# Substitutions in a nanobody against a DUF3783 domain-containing protein

Target, a DUF3783 domain-containing protein from Eubacteriales: MKETILLFHIPDKEKLLKIEMALFPLHVRLKHVKEEEYHQPLGVLAGIKDAVPAEGTYTGSALPDTMVVFAFFDDNRLNQALAALKKSGAGPLPYKAVLTPTNQFWTAHECFTELKREHEAMTP

Starting nanobody (VHH): EVQLVESGGGLVQPGRSLTLSCAASGFTVSTAIMGWYRQAPGKQRELVAAIVGERINYADSVKGRFTISRDNAKNSIYLQMNSLRPEDTALYYCAREYNRLGVRDKIVWGQGTQVTVSS

This is the structural model for those sequences.
Amino acid sequence: MKETILLFHIPDKEKLLKIEMALFPLHVRLKHVKEEEYHQPLGVLAGIKDAVPAEGTYTGSALPDTMVVFAFFDDNRLNQALAALKKSGAGPLPYKAVLTPTNQFWTAHECFTELKREHEAMTP
Amino acid sequence: EVQLVESGGGLVQPGRSLTLSCAASGFTVSTAIMGWYRQAPGKQRELVAAIVGERINYADSVKGRFTISRDNAKNSIYLQMNSLRPEDTALYYCAREYNRLGVRDKIVWGQGTQVTVSS
């Protein structure tokens, strides 16, 4: 599978440009997930073969913050992407996840909720 | 130290039922992402079922036949397997997962329990 980065909720165009420029040399697939797609399983958004799309259009709320999901990376490539984001000047990105066999079934909001829970458990 | 110990595997006839158990230590299952995976001979390890909080997900191949559950008092998860088929034959693993990137981003595996479904 092609290394893929899913980008959620980046309303600041300059921040988005910095992220894109930092990741461009890695030759990964960048997907800017639109709010109308937030009901889709993460696996569908990442392009997993045989993933079943959900019907309809998302009509709920925006994510509370920026989320980034890394799919199909090995550890070395993931470290390169994280280093590039750190150098980008885009600022902190505290909510970063990896696509897993479990969370591929989750929507953006479901993933964000668990990611925030894990983040808070590590920083009480 | 995080440890997962599976039990309950065995040899069963097609159409019968079996319950797998996974006892966890070193962490609390109620707040963890927990899953059952299986690996059939010559195949890749695949997710069967996962539970976190109130959210449960199943692989399509087992929906309606398998049920994952959690007992917080025993710090354990279970897999109830009904209507077993020969293609369910596999080594079944309990797993603890992490969603967030960080020092603890690896799946912790149990040693597995064999389930064999044959006539």

Numbering runs sequentially along each chain rather than following an antibody scheme.

The binder's CDR1, CDR2 and framework cover target P101, T102, F105 and W106, next to the acidic E110 and E114. CDR3 pairs with the target strand K96–V98, touches the helix carrying E118 and H119, and reaches a hydrophobic pocket lined by target F70, L78 and L82.

All structures and binding changes here are computed, and none is confirmed by measurement. Each mutant is compared with the parent sequence, the best design up to that point.

## G53→R / R104→K

Neither binder G53 in CDR2 nor R104 in CDR3 has a lasting target contact. If we introduce both substitutions, we see tighter predicted binding, and this mutant becomes the parent sequence.

R53 forms a salt bridge with target E114 and lies against target R117 despite their like charges. K104 finds no partner, while binder N99 gains a hydrogen bond to target E118. The salt bridge is a plausible cause, but the substitutions are not tested separately.

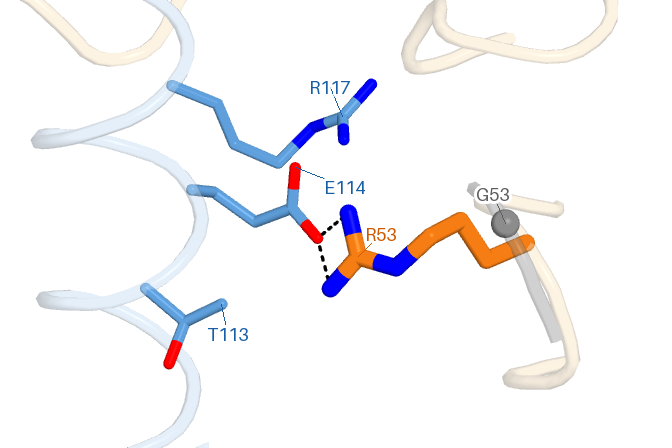
G53→R near target T113, E114 and R117, with the old residue gray, the new one orange and the target's residues blue. These views use one predicted model apiece and draw its polar contacts as dashes; only those that persist from model to model count as bonds in the text.

## A50→R / E97→I

Binder A50 in CDR2 rests on target T102, and binder E97 in CDR3 hydrogen-bonds to the same threonine. Once both substitutions are made, the binder is predicted to bind far more loosely.

Neither new side chain can be placed reliably. Crowding by arginine and loss of the polar glutamate are both possible causes.

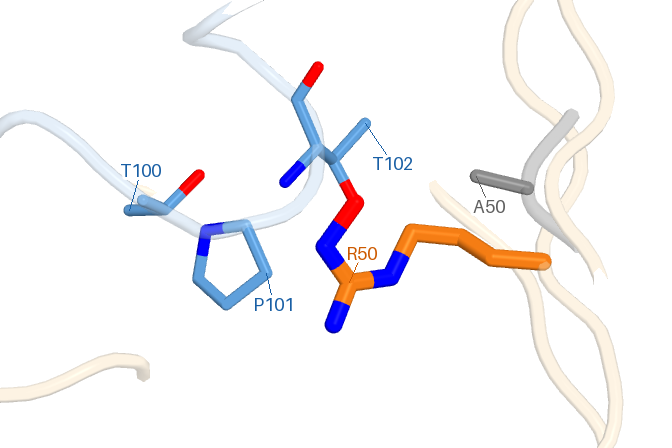
A50→R beside target T100, P101 and T102.

## L101→V

Binder L101 in CDR3 contacts target F70, L78, L82, K96, A97 and V98, and its backbone hydrogen-bonds to that of K96. Summary for L101→V: a large predicted improvement, which is carried forward.

Valine keeps the backbone bond and most of the packing but no longer reaches target L78 or V98. The contacts alone do not explain the gain; perhaps a smaller side chain seats the loop with less strain.

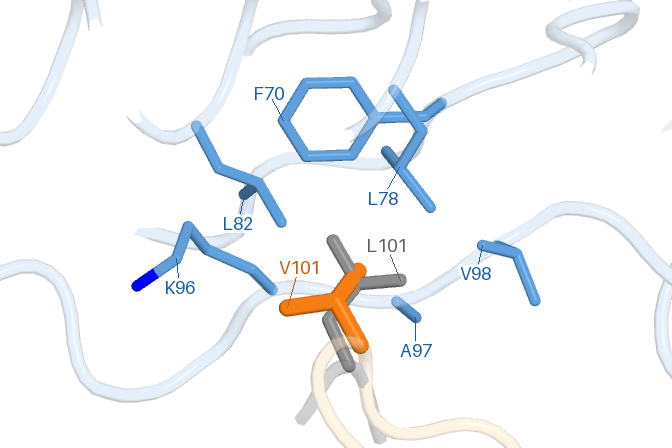
L101→V among target F70, L78, L82 and K96–V98.

## Y98→D

Binder Y98 in CDR3 lies against target E118 and M122. Under Y98→D, the modelled interface becomes much weaker.

Aspartate loses that packing and puts a negative charge near E118. Neighbouring binder N99 also loses its hydrogen bond to target N103 and its backbone bond with E118. Repulsion probably compounds the loss of the aromatic ring.

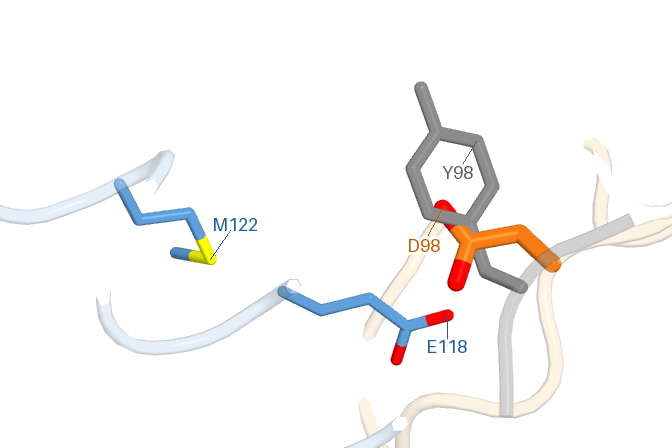
Y98→D beside target E118 and M122.

## V52→K

Binder V52 in CDR2 touches target W106 and E114. If we introduce lysine, we see far looser predicted binding.

K52 keeps both contacts and forms a salt bridge with E114, but sits near the positive target R117. Binder R53 loses its own bridge to E114, and binder N57 its hydrogen bond to W106. The lysine seems to compete for an acid that is already paired.

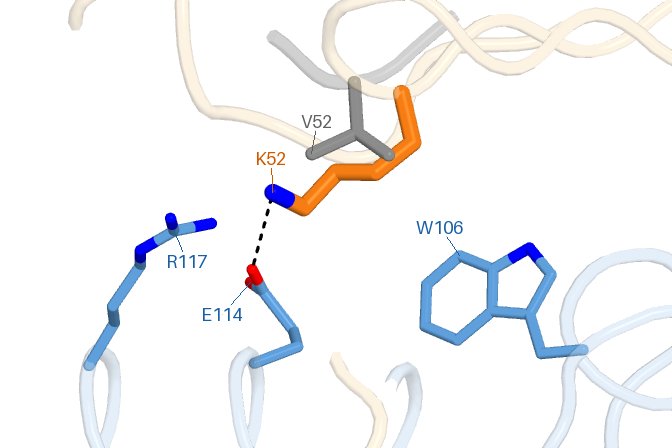
V52→K with target W106, E114 and R117.

## V101→I

Binder V101 sits against target F70, L82, K96 and A97. Once isoleucine takes its place, the binder is expected to hold the target more loosely.

I101 regains the contacts that leucine makes with target L78 and V98. Both larger residues touch more of the pocket and fare worse than valine, which suggests that there is little room for an extra carbon.

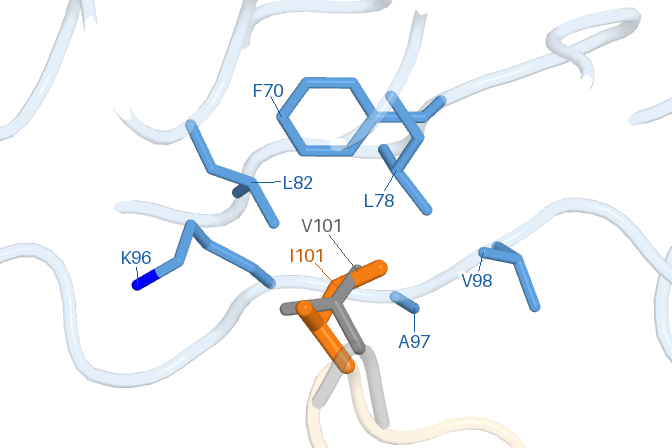
V101→I among target F70, L78, L82 and K96–V98.

## R53→N / R55→K

In CDR2, binder R53 pairs with target E114 and touches R117, while binder R55 pairs with target E110 and touches W106. Summary for R53→N / R55→K: a predicted setback.

K55 preserves the arginine's contacts, whereas N53 offers only a hydrogen bond to E114. The lost salt bridge is the likelier cause, though a cost at position 55 cannot be excluded.

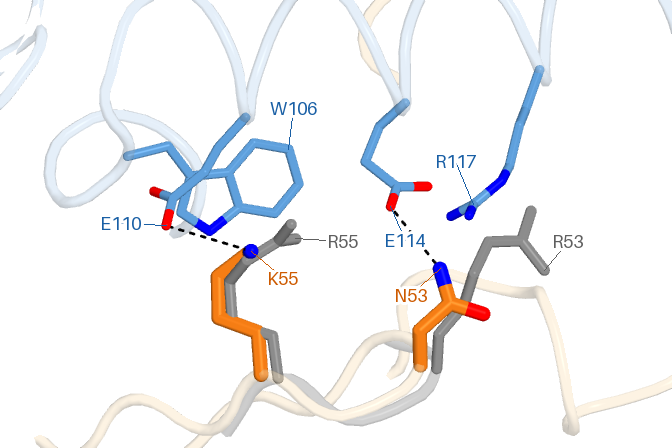
R53→N / R55→K with target W106, E110, E114 and R117.

## G102→E

Binder G102 in CDR3 makes no consistent contact with the target. Under G102→E, the computed interface becomes stronger, and the substitution joins the parent sequence.

E102 forms a salt bridge with target K96, and binder R100 gains packing against target H119. The new charge pair probably reinforces the adjacent backbone bond between binder V101 and that same lysine.

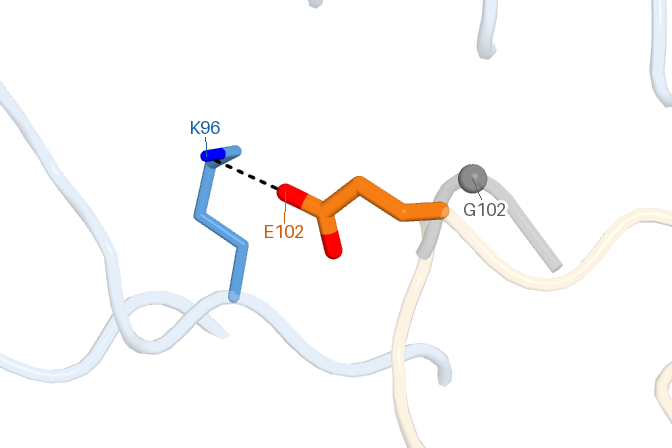
G102→E beside target K96.

## E97→R

Binder E97 hydrogen-bonds to target T102. If we introduce arginine here, we see much looser binding in the prediction.

R97 loses the bond and only grazes target T100 and P101, while binder framework residue Y37 comes away from P101. A long, positive side chain apparently cannot stand in for a carboxylate, which readily accepts hydrogen bonds from threonine.

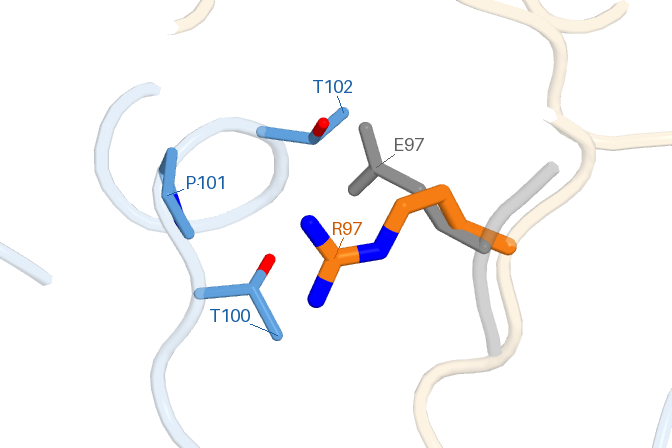
E97→R near target T100, P101 and T102.

## V103→H / K106→R

In CDR3, binder V103 touches target M122 and binder K106 touches target V98. Once both are replaced, the binder is predicted to bind about as before, and the parent sequence stands.

R106 keeps its packing and adds a salt bridge with target D75, but binder H103 and Y98 are both out of contact with M122. Gain and loss may cancel, or both may be small.

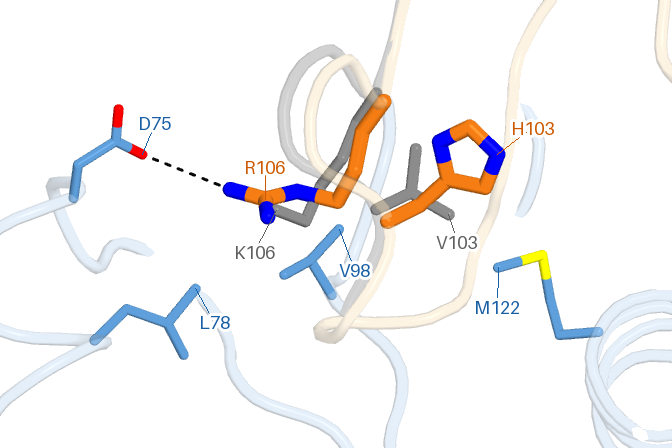
V103→H / K106→R with target D75, L78, V98 and M122.

## N99→Q

Binder N99 in CDR3 pairs its backbone with target V98 and hydrogen-bonds to target N103 and E118. Summary for N99→Q: a roughly neutral change in predicted binding, so N99 stays.

Glutamine keeps the backbone bonds and the bond to N103, and reaches target A97, L115 and the backbone of C111. It gives up the side-chain contacts with E118, in what looks like an even trade.

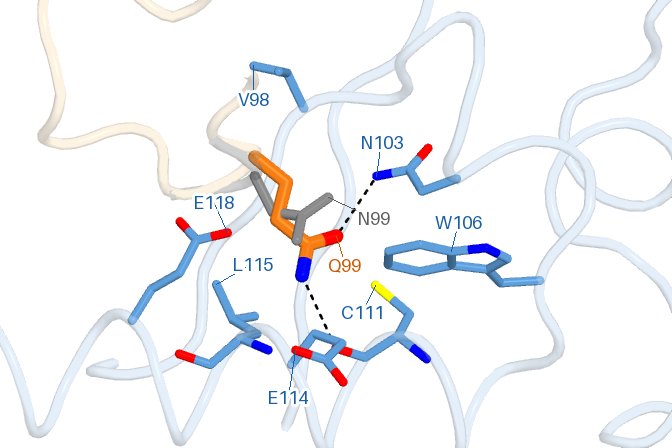
N99→Q among target V98, N103, C111, L115 and E118.

## N57→G

Binder N57 in CDR2 leans on target F105 and hydrogen-bonds to W106. Under N57→G, the modelled interface becomes neither clearly stronger nor weaker, and N57 is retained.

Both contacts disappear, as does the packing of binder R55 against W106. These interactions apparently contribute little on balance.

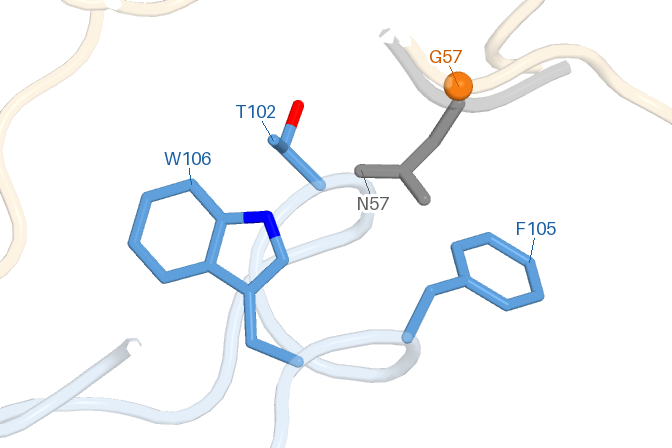
N57→G near target T102, F105 and W106.

## R100→K

Binder R100 in CDR3 lies along target L115, E118, H119 and M122, with a hydrogen bond to H119 and a backbone bond with E118. If we introduce lysine, we see steady predicted binding, and the parent sequence is unchanged.

K100 reproduces these contacts and adds a hydrogen bond to the backbone of target P94. Either long side chain seems able to cover this surface.

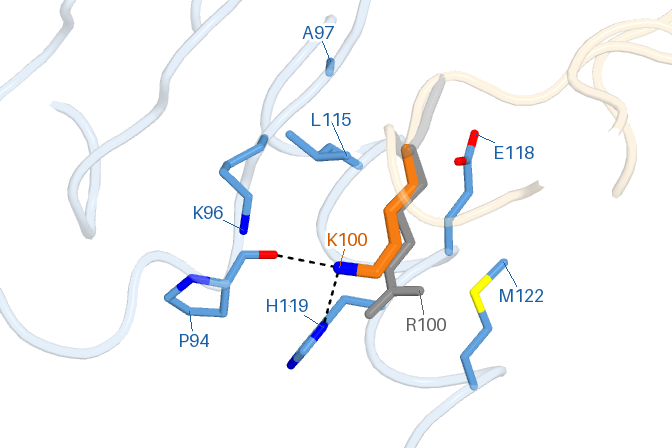
R100→K with target P94, L115, E118, H119 and M122.

## I33→M

Binder I33 in CDR1 sits against target W106. Once methionine is in place, the binder is expected to bind much as before, so I33 remains.

M33 keeps that contact and reaches target T102, while binder N99 now touches W106 too. Both hydrophobic side chains appear adequate here.

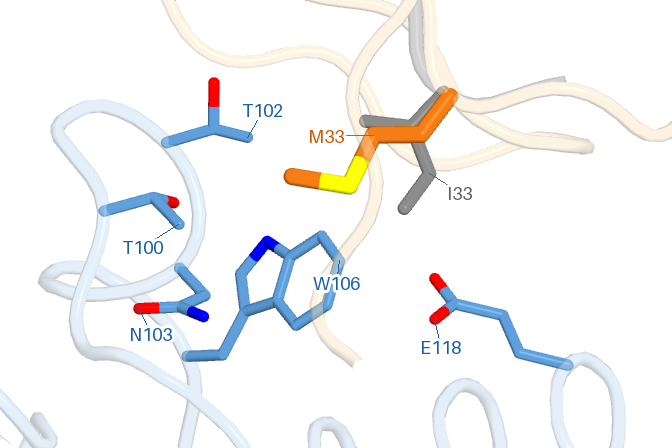
I33→M near target T102, N103 and W106.

## Y98→L

Binder Y98 covers target E118 and M122. Summary for Y98→L: a computed setback.

Leucine touches only E118, and binder R55 and N57 lose interactions around target W106 and E110. The penalty is milder than with aspartate, consistent with the absence of repulsion. Losing the M122 contact is tolerated in V103→H / K106→R, so that alone is unlikely to explain the result.

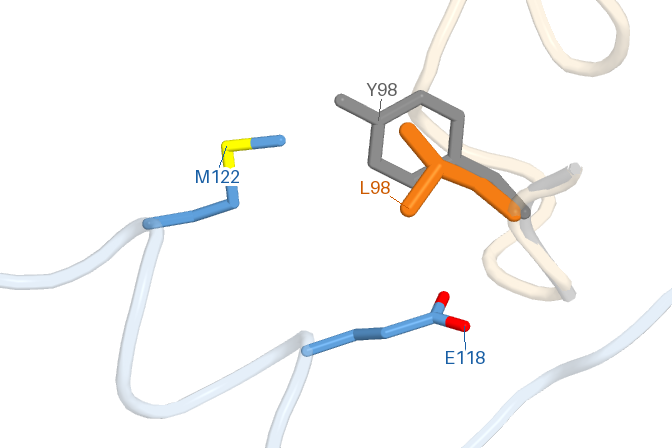
Y98→L beside target E118 and M122.

## R100→I

Binder R100 spans target L115, E118, H119 and M122 and hydrogen-bonds to H119. Under R100→I, the predicted interface is about equally strong, and R100 is kept.

Isoleucine retains the packing and the backbone bond with E118 but not the bond to H119, so positive charge seems dispensable. Binder E102 now touches M122, while binder Y98 loses its target contacts, suggesting that the tyrosine's value is not simply direct packing.

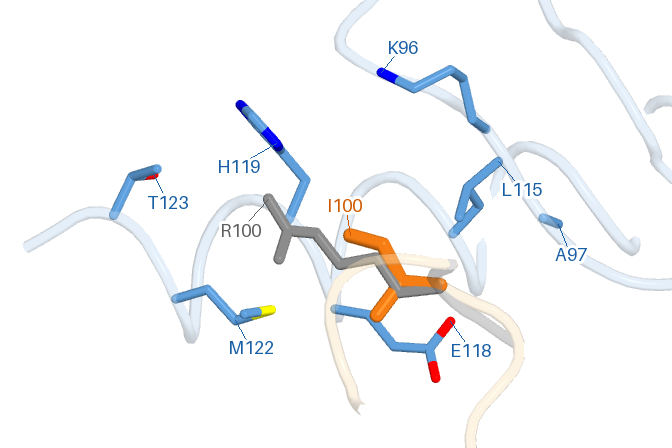
R100→I with target L115, E118, H119 and M122.

## E97→D

Binder E97 reaches target T102 through a hydrogen bond. If we introduce aspartate, we see looser predicted binding.

D97 still bonds to T102 and also presses against it, but binder R55 loses its salt bridge with target E110 and approaches target R117. Binder N57 loses its bond to target W106. The shorter acid may reach T102 only by shifting the binder at the expense of CDR2.

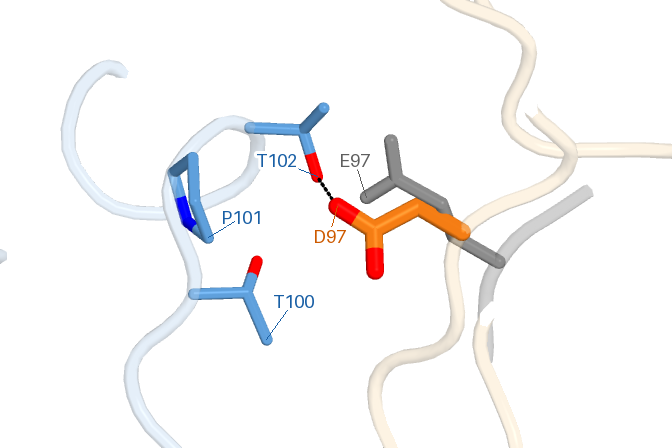
E97→D near target T100, P101 and T102.

## The final design

The best design carries G53→R / L101→V / G102→E / R104→K. It is predicted to bind far better than the start, and its interface is modelled with confidence.

Final sequence: EVQLVESGGGLVQPGRSLTLSCAASGFTVSTAIMGWYRQAPGKQRELVAAIVRERINYADSVKGRFTISRDNAKNSIYLQMNSLRPEDTALYYCAREYNRVEVKDKIVWGQGTQVTVSS

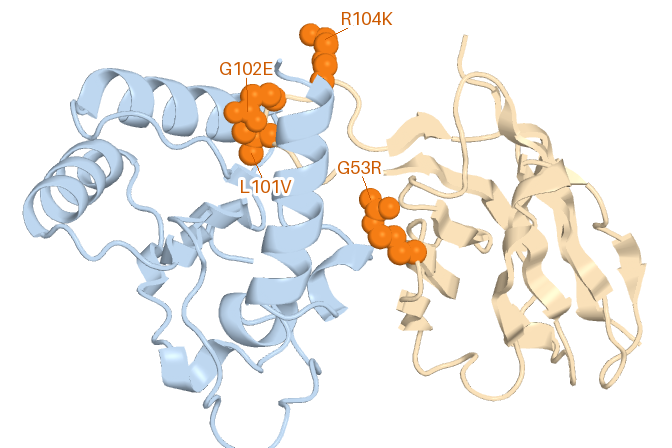
The whole final complex, with the target pale blue, the binder pale orange and the side chains that differ from the start as orange spheres.

## What this target wants from a binder

The predictions favor a CDR3 that pairs with the target strand through the backbones of binder positions 99 and 101. At 101, compact valine suits the hydrophobic pocket better than leucine or isoleucine. Position 97 prefers glutamate, probably for both its reach and its hydrogen bonding to target T102, and position 98 prefers tyrosine to leucine or aspartate.

Around this core, they favor complementary charges: binder E102 against target K96 and, less certainly, binder R53 against target E114, with binder R55 facing target E110. Binder positions 33, 57, 99 and 100 tolerate the replacements tried, as do 103 and 106 when changed together.

The predictions argue against an acid at binder 98 beside target E118, a lysine at 52 competing for target E114, and arginine at 97. A50→R / E97→I is also disfavored as a pair. Added contacts alone do not reliably improve predicted binding, and side-chain size and charge placement appear to matter more.